# Refining a minibinder against YcgR

Our target was the flagellar brake protein YcgR from Peribacillus.

Target sequence: MMQLLLPEAETFVKIQRRQYMRLDVTLDTAIHPEHSEFTPLRALTEDISAGGASIRLLKGTNIQSVSQLYLWMELTLKSGEIHYLRLKSKVIRVTEKKHGNMLLHVQFLEPAKNDVKILMRFIFEKQADLKKKGLYV

Starting binder sequence: EEEKEVLEVIEEVKAEKGRPRKVVVFPEDEDDLKVFFRAEGRPRIYFFKKSAIEIFRKNGIEVEEKKPQ

The two are predicted to dock like this:
Amino acid sequence: MMQLLLPEAETFVKIQRRQYMRLDVTLDTAIHPEHSEFTPLRALTEDISAGGASIRLLKGTNIQSVSQLYLWMELTLKSGEIHYLRLKSKVIRVTEKKHGNMLLHVQFLEPAKNDVKILMRFIFEKQADLKKKGLYV
Amino acid sequence: EEEKEVLEVIEEVKAEKGRPRKVVVFPEDEDDLKVFFRAEGRPRIYFFKKSAIEIFRKNGIEVEEKKPQ
Repeated sequence: MMQLLLPEAETFVKIQRRQYMRLDVTLDTAIHPEHSEFTPLRALTEDISAGGASIRLLKGTNIQSVSQLYLWMELTLKSGEIHYLRLKSKVIRVTEKKHGNMLLHVQFLEPAKNDVKILMRFIFEKQADLKKKGLYV
Repeated sequence: EEEKEVLEVIEEVKAEKGRPRKVVVFPEDEDDLKVFFRAEGRPRIYFFKKSAIEIFRKNGIEVEEKKPQ
């Protein structure tokens, strides 16, 4: 009996992977525990995309070995519409920067379709503003 | 103390020129109130107990309650 022929794992990932555009932007955000594992934190983003974010953490911030959390953000679109997002997130890693700061890297878990659309619109609008001003990423 | 921090937020809200004296809150749990307001042109997100709602209102701040999507 011939074994089932499956595509290479690397090939499968490339075919199904969609890269969301990442925008280097400093936004106020809040990190909230799923089950009160830590005291909620106020923080700033380093970057965002429709699929994830990097969050600046102060030196010594204790996130513990938490694998999941919520990100809260307020996004204002060019239309003036204000959107409040609560994004369940998986912690991918925490990295240390040379200045003693840390970055929390998260991936959004099953975000609502509307939240993804708002993130994409916000990022597109901000990127268009930077291009219009002659500032490229 | 939390009440002191709520009063500081109230002062920030009152100082934001050209905007209504309002905060937006998400009261998911009894002791876990997310409070959104703008100060110095930036959105701010603070965490308080629900008792802060009464303090905001007593100080002339409108409280708009929302539920996350």

Every structure and every effect on binding here came from computer prediction, and none was measured.

## 1. V24L and F36L

We began with two swaps in the binder, V24L on strand 1 and F36L on strand 2. V24 had rested against the target's Y84, and F36 against its W72, E74 and Y84.

The mutant ranked far lower than the start. No reliable binding arrangement emerged, so there were no contacts to tell us which swap was responsible.

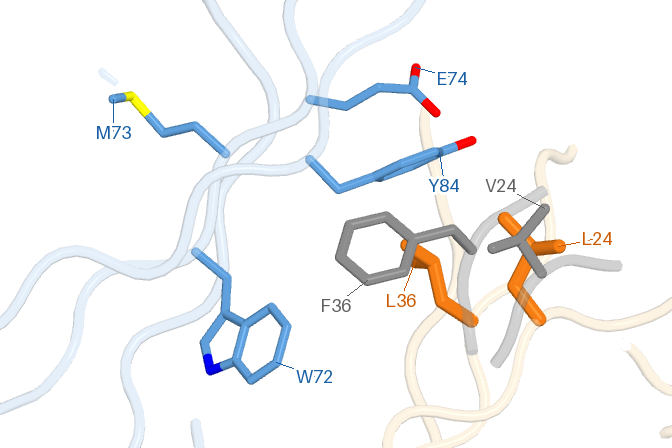
V24L and F36L near target W72, E74 and Y84, with old side chains in gray, new ones in orange and target residues in blue. Here and below, any dashes link polar atoms that lie close in one sampled model; the text goes by what most predictions agree on, which may be fewer bonds.

## 2. K34M and K66R

Next came K34M on strand 2 and K66R on strand 4. K34 had hydrogen-bonded to target H32 and lain against both H32 and W72, while K66 had touched target Y84.

Predicted binding was stronger, and this became the best design so far. M34 kept both ring contacts without the hydrogen bond, and R66 stayed on Y84. Nearby, binder D32 left target H32, and binder E28 traded its salt bridge with target R86 for a hydrogen bond to H32. An uncharged methionine may have suited the aromatic surface, but neither swap was tested alone.

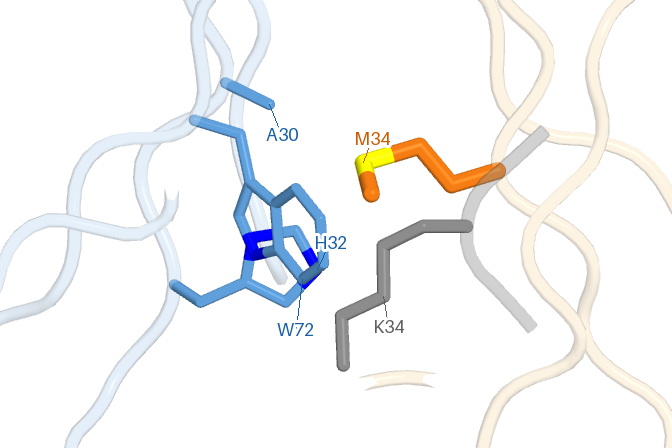
K34M beside target A30, H32 and W72.

## 3. Y46D

On strand 3, Y46D replaced a tyrosine that had leaned on the target's R42.

This mutant came out ahead in the prediction, and the swap was carried forward. The aspartate preserved the contact and added a salt bridge, so pairing opposite charges was the likely benefit.

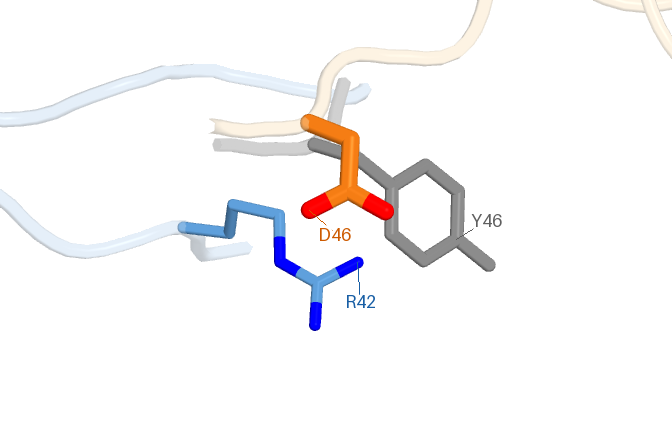
Y46D next to target R42.

## 4. M34L and P43N

Here M34L was paired with P43N. The methionine had touched target H32 and W72, and the proline, on strand 3, had sat against target E74.

The pair fell far behind the best design so far. L34 reached only W72, N43 hydrogen-bonded to E74, and binder F47 and P68 each lost some packing. Leucine's branched shape or the loss of proline's rigidity may have outweighed the new hydrogen bond.

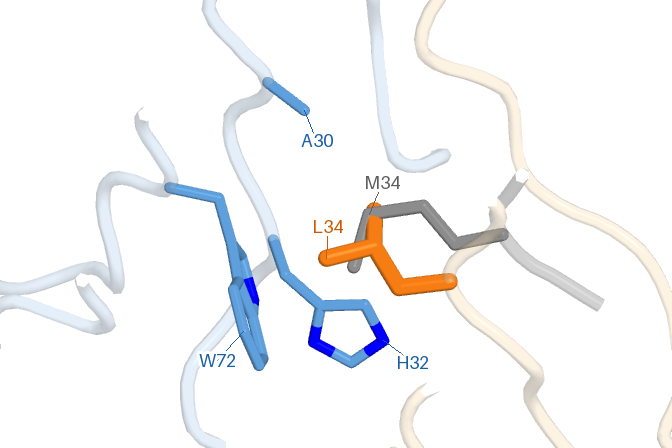
M34L with target A30, H32 and W72.

## 5. F26H

F26H exchanged one ring for another on strand 1, where phenylalanine had nestled against target W72 and Y84.

Predicted binding was much weaker. Histidine still touched both residues, but its smaller, more polar ring was probably a poorer match for this hydrophobic patch. Binder R44 also came close to the like-charged target R42.

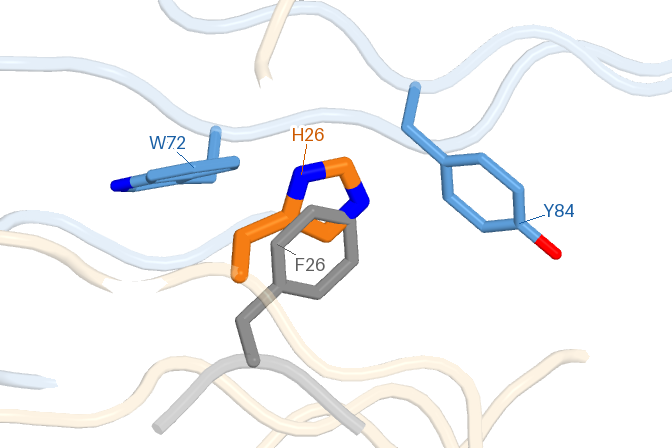
F26H beside target W72 and Y84.

## 6. E28L and E40R

The swaps E28L and E40R each removed a glutamate. E28, on strand 1, had touched and hydrogen-bonded to target H32, whereas E40, in a loop, had no lasting partner on the target.

The mutant ranked higher, and both swaps joined the best design so far. L28 lay against target H32 and W72, while binder E30 and D32 gained hydrogen bonds to target S36 and H32, respectively. R40 made no stable contact. Leucine's nonpolar packing was a plausible cause, though we could not separate it from the change in charge at position 40.

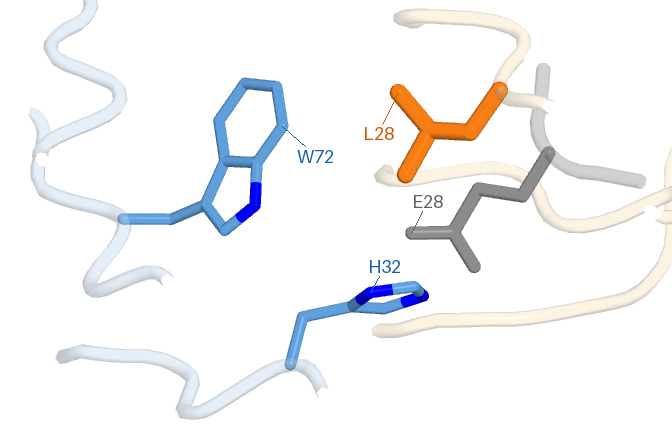
E28L near target H32 and W72.

## 7. V24L

V24L then returned by itself, lengthening the side chain that had touched target Y84.

By the score, it was far inferior. Leucine still met Y84, and only binder D32's packing against target H32 disappeared, so the contacts explained little. Perhaps valine, compact and well suited to strands, simply fitted better.

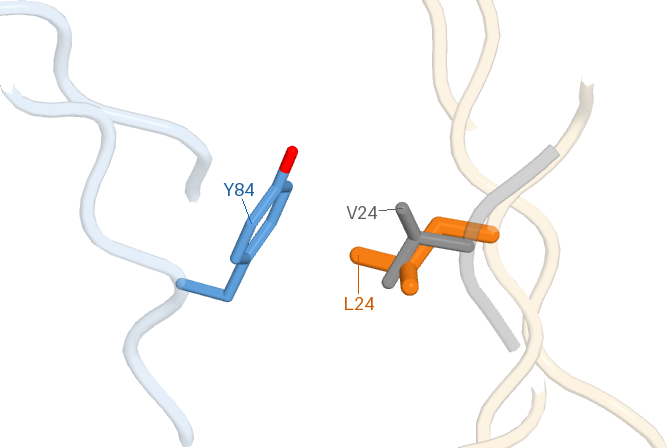
V24L next to target Y84.

## 8. F26R

With F26R, arginine took the place of the ring that had rested on target W72 and Y84.

This mutant ranked far lower. Arginine found no consistent partner, the binder shifted, and its hydrogen bonds to target S36 and H32 vanished. The aromatic patch apparently could not accommodate a long, charged side chain here.

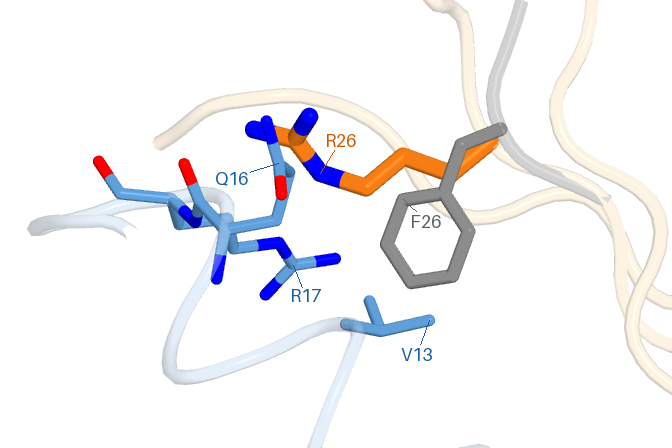
F26R with target V13, Q16 and R17, the old binder overlaid on the new pose.

## 9. L28D and I45W

This mutant combined L28D with I45W. L28 had covered target H32 and W72, and I45, on strand 3, had contacted target T29 and A30.

It came out behind in the prediction. Tryptophan spread further across the target, adding D28, W72, M73, E74 and Y84, but the binder's new aspartate only grazed target H32. Losing leucine's packing may have cancelled any gain, or the tryptophan may itself have been too bulky.

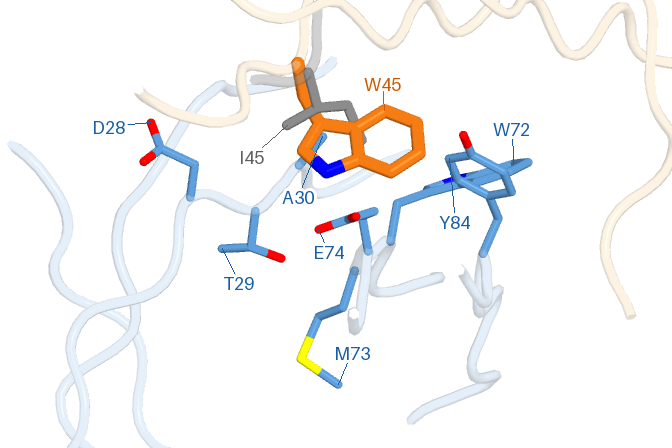
I45W among target D28, T29, A30, W72, E74 and Y84.

## 10. R44Y

R44Y altered a strand 3 arginine that, in the best design so far, formed a salt bridge with target D28.

The result was much weaker predicted binding. Tyrosine hardly reached D28, and the missing charge pair was the likeliest reason.

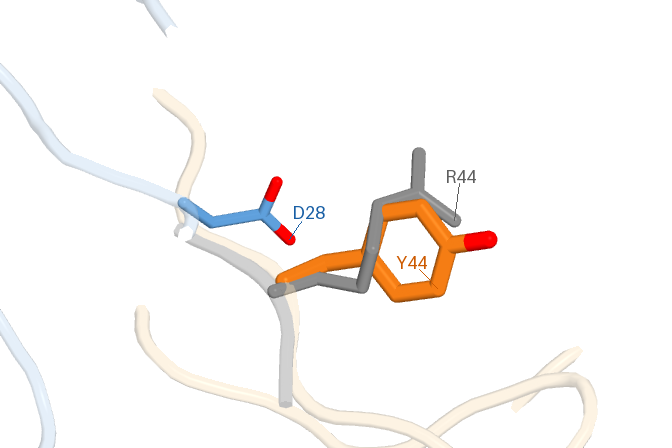
R44Y beside target D28.

## 11. P43G

One position earlier, P43G removed the proline that had sat against target E74.

The mutant ranked lower. Glycine merely brushed target D28 and E74, and binder R38 lost a hydrogen bond to target T76. Proline had probably supplied both a packing surface and a stiffer backbone.

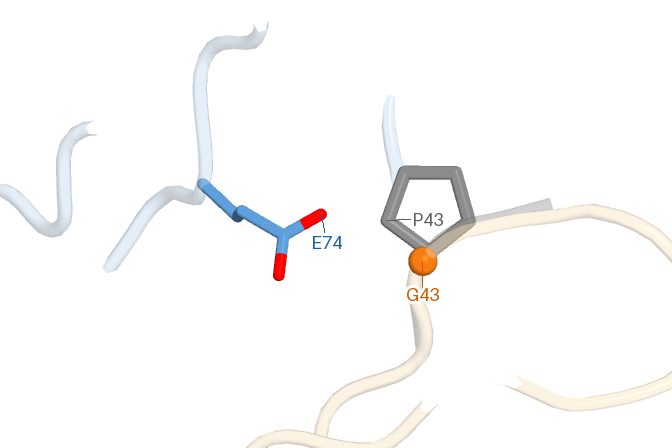
P43G near target E74.

## 12. R42L

The binder's own R42, on strand 3, had also formed a salt bridge with target D28. R42L made it nonpolar.

That left the mutant far behind in the prediction. Leucine had no persistent contact, and the hydrogen bonds to target S36 and H32 were lost too. One arginine near D28 seemed insufficient.

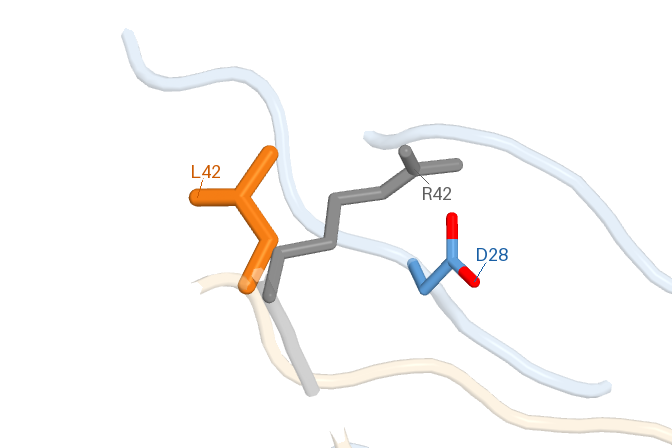
Binder swap R42L next to target D28.

## 13. I45V and P68R

I45V shortened the side chain lying on target T29 and A30, while P68R replaced a loop proline that had touched target W72 and R86.

Together they proved far inferior by the score. Valine kept its neighbors and added target D28. R68 still touched W72 but placed a positive charge near R86, making repulsion a reasonable suspect, although the smaller valine could also have contributed.

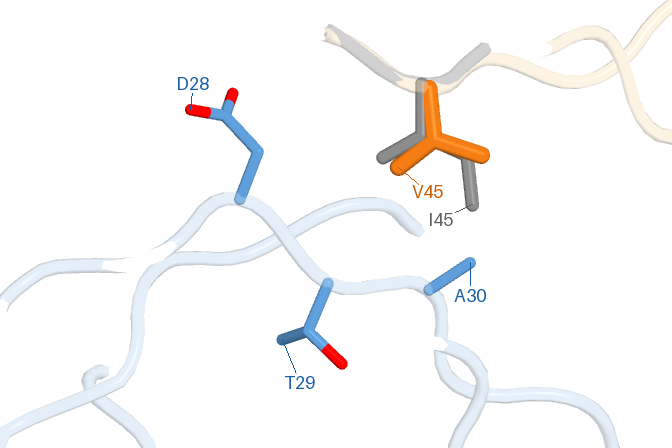
I45V with target D28, T29 and A30, the old binder overlaid on the new pose.

## 14. R44H

Back at binder position 44, R44H put histidine where arginine had paired with target D28.

Predicted binding became much weaker. Like tyrosine, histidine scarcely touched D28, presumably because it was too short and mostly uncharged. The hydrogen bonds to target S36 and H32 also disappeared.

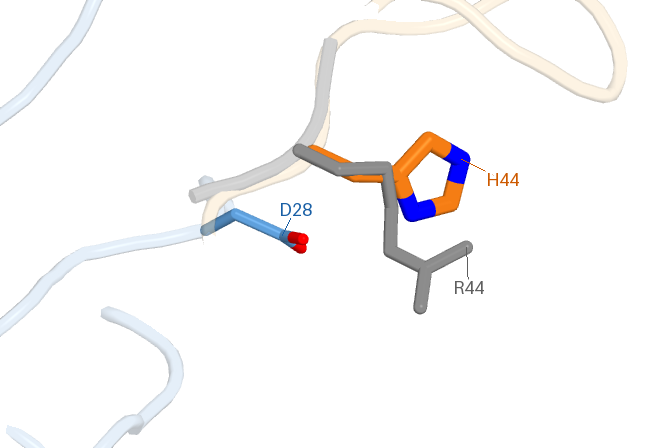
R44H near target D28.

## 15. D46E

D46E added one carbon to the binder aspartate that had formed a salt bridge with target R42.

This mutant was inferior by the score. Both the bridge and the packing survived, and only binder D32's packing on target H32 was lost, so the contacts offered no clear explanation. The more flexible glutamate may have been costlier to hold in place.

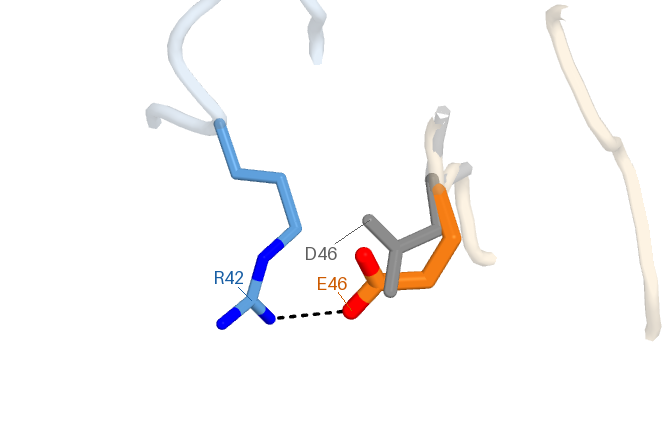
D46E beside target R42.

## 16. F26L and R44E

F26L removed the ring facing target W72 and Y84, and R44E reversed the charge that had paired with target D28.

The mutant ranked far lower, and its position on the target could not be reliably predicted. Reduced aromatic packing and repulsion from D28 were both plausible, given the earlier swaps at these sites.

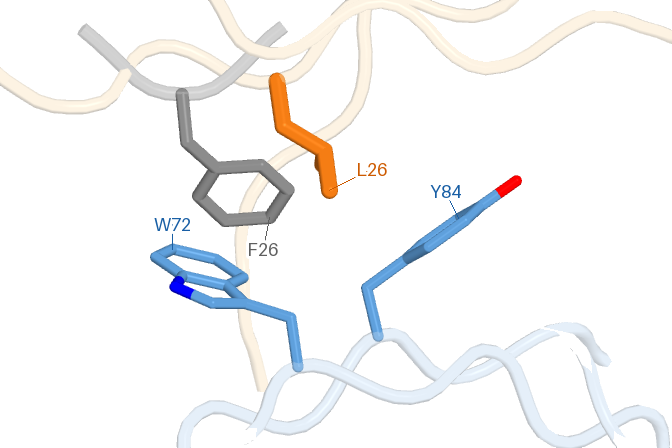
F26L with target W72 and Y84.

## 17. D32G and M34A

D32G and M34A trimmed two side chains on strand 2. D32 had touched and hydrogen-bonded to target H32, and M34 had contacted target H32 and W72.

Predicted binding was essentially unchanged, and the swaps were not kept. Glycine lost contact, while alanine still touched W72. Binder R44 gave up its salt bridge to target D28 as binder R42 gained packing there. Such rearrangement may have offset the losses, but the contacts did not fully explain the tie.

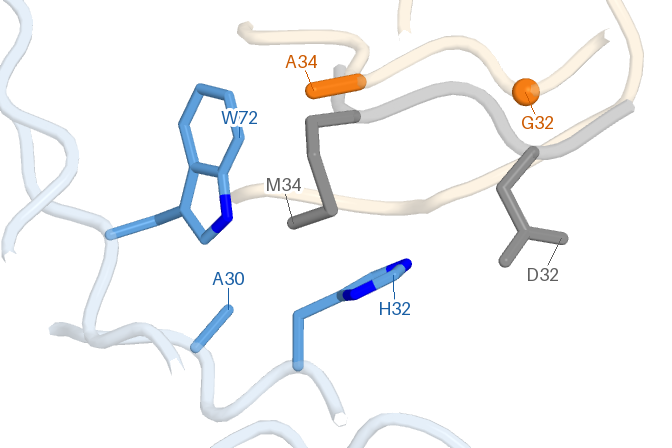
D32G and M34A near target A30, H32 and W72.

## 18. F26M and F36N

F26M and F36N replaced two phenylalanines. Both had rested on target W72 and Y84, with F36 also reaching target M73 and E74.

The mutant came out far behind in the prediction, with no dependable model of the complex. Removing both rings probably dismantled the hydrophobic center of the interface, though each swap's share remained unknown.

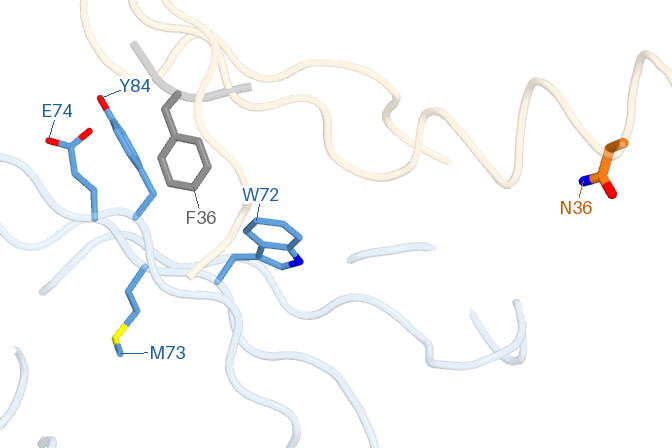
F36N with target W72, M73, E74 and Y84, the mutant overlaid on the earlier design's pose.

## What the predictions favored

The best design overall was mutant 6, which carried E28L, K34M, E40R, Y46D and K66R. It ranked far higher than the start, with a confidently predicted interface.

Final binder sequence: EEEKEVLEVIEEVKAEKGRPRKVVVFPLDEDDLMVFFRARGRPRIDFFKKSAIEIFRKNGIEVEERKPQ

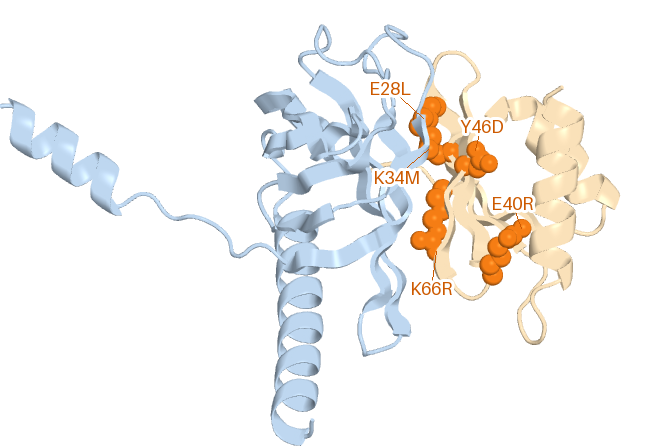
The final complex, with the target in pale blue, the binder in pale orange and side chains changed from the start as orange spheres.

So what did this target want? First, the predictions favored nonpolar cover for its W72 and Y84: phenylalanine at binder position 26, a compact valine at 24, and probably phenylalanine at 36, which was never changed alone. Binder L28 and M34 extended that cover toward target H32, although each arrived with another swap, and positions 32 and 34 tolerated being trimmed together.

Second, they favored complementary charges along strand 3: arginines at binder positions 42 and 44 facing target D28, and a short aspartate at 46 facing target R42. Proline was preferred at binder position 43, against target E74.

The swaps to avoid were polar or charged residues at 26, leucine at 24, glycine at 43, glutamate at 46, replacement of either arginine and, less certainly, a positive charge near target R86. Keeping or even adding contacts did not guarantee stronger predicted binding, so the size, shape and charge of each side chain appeared to matter as well.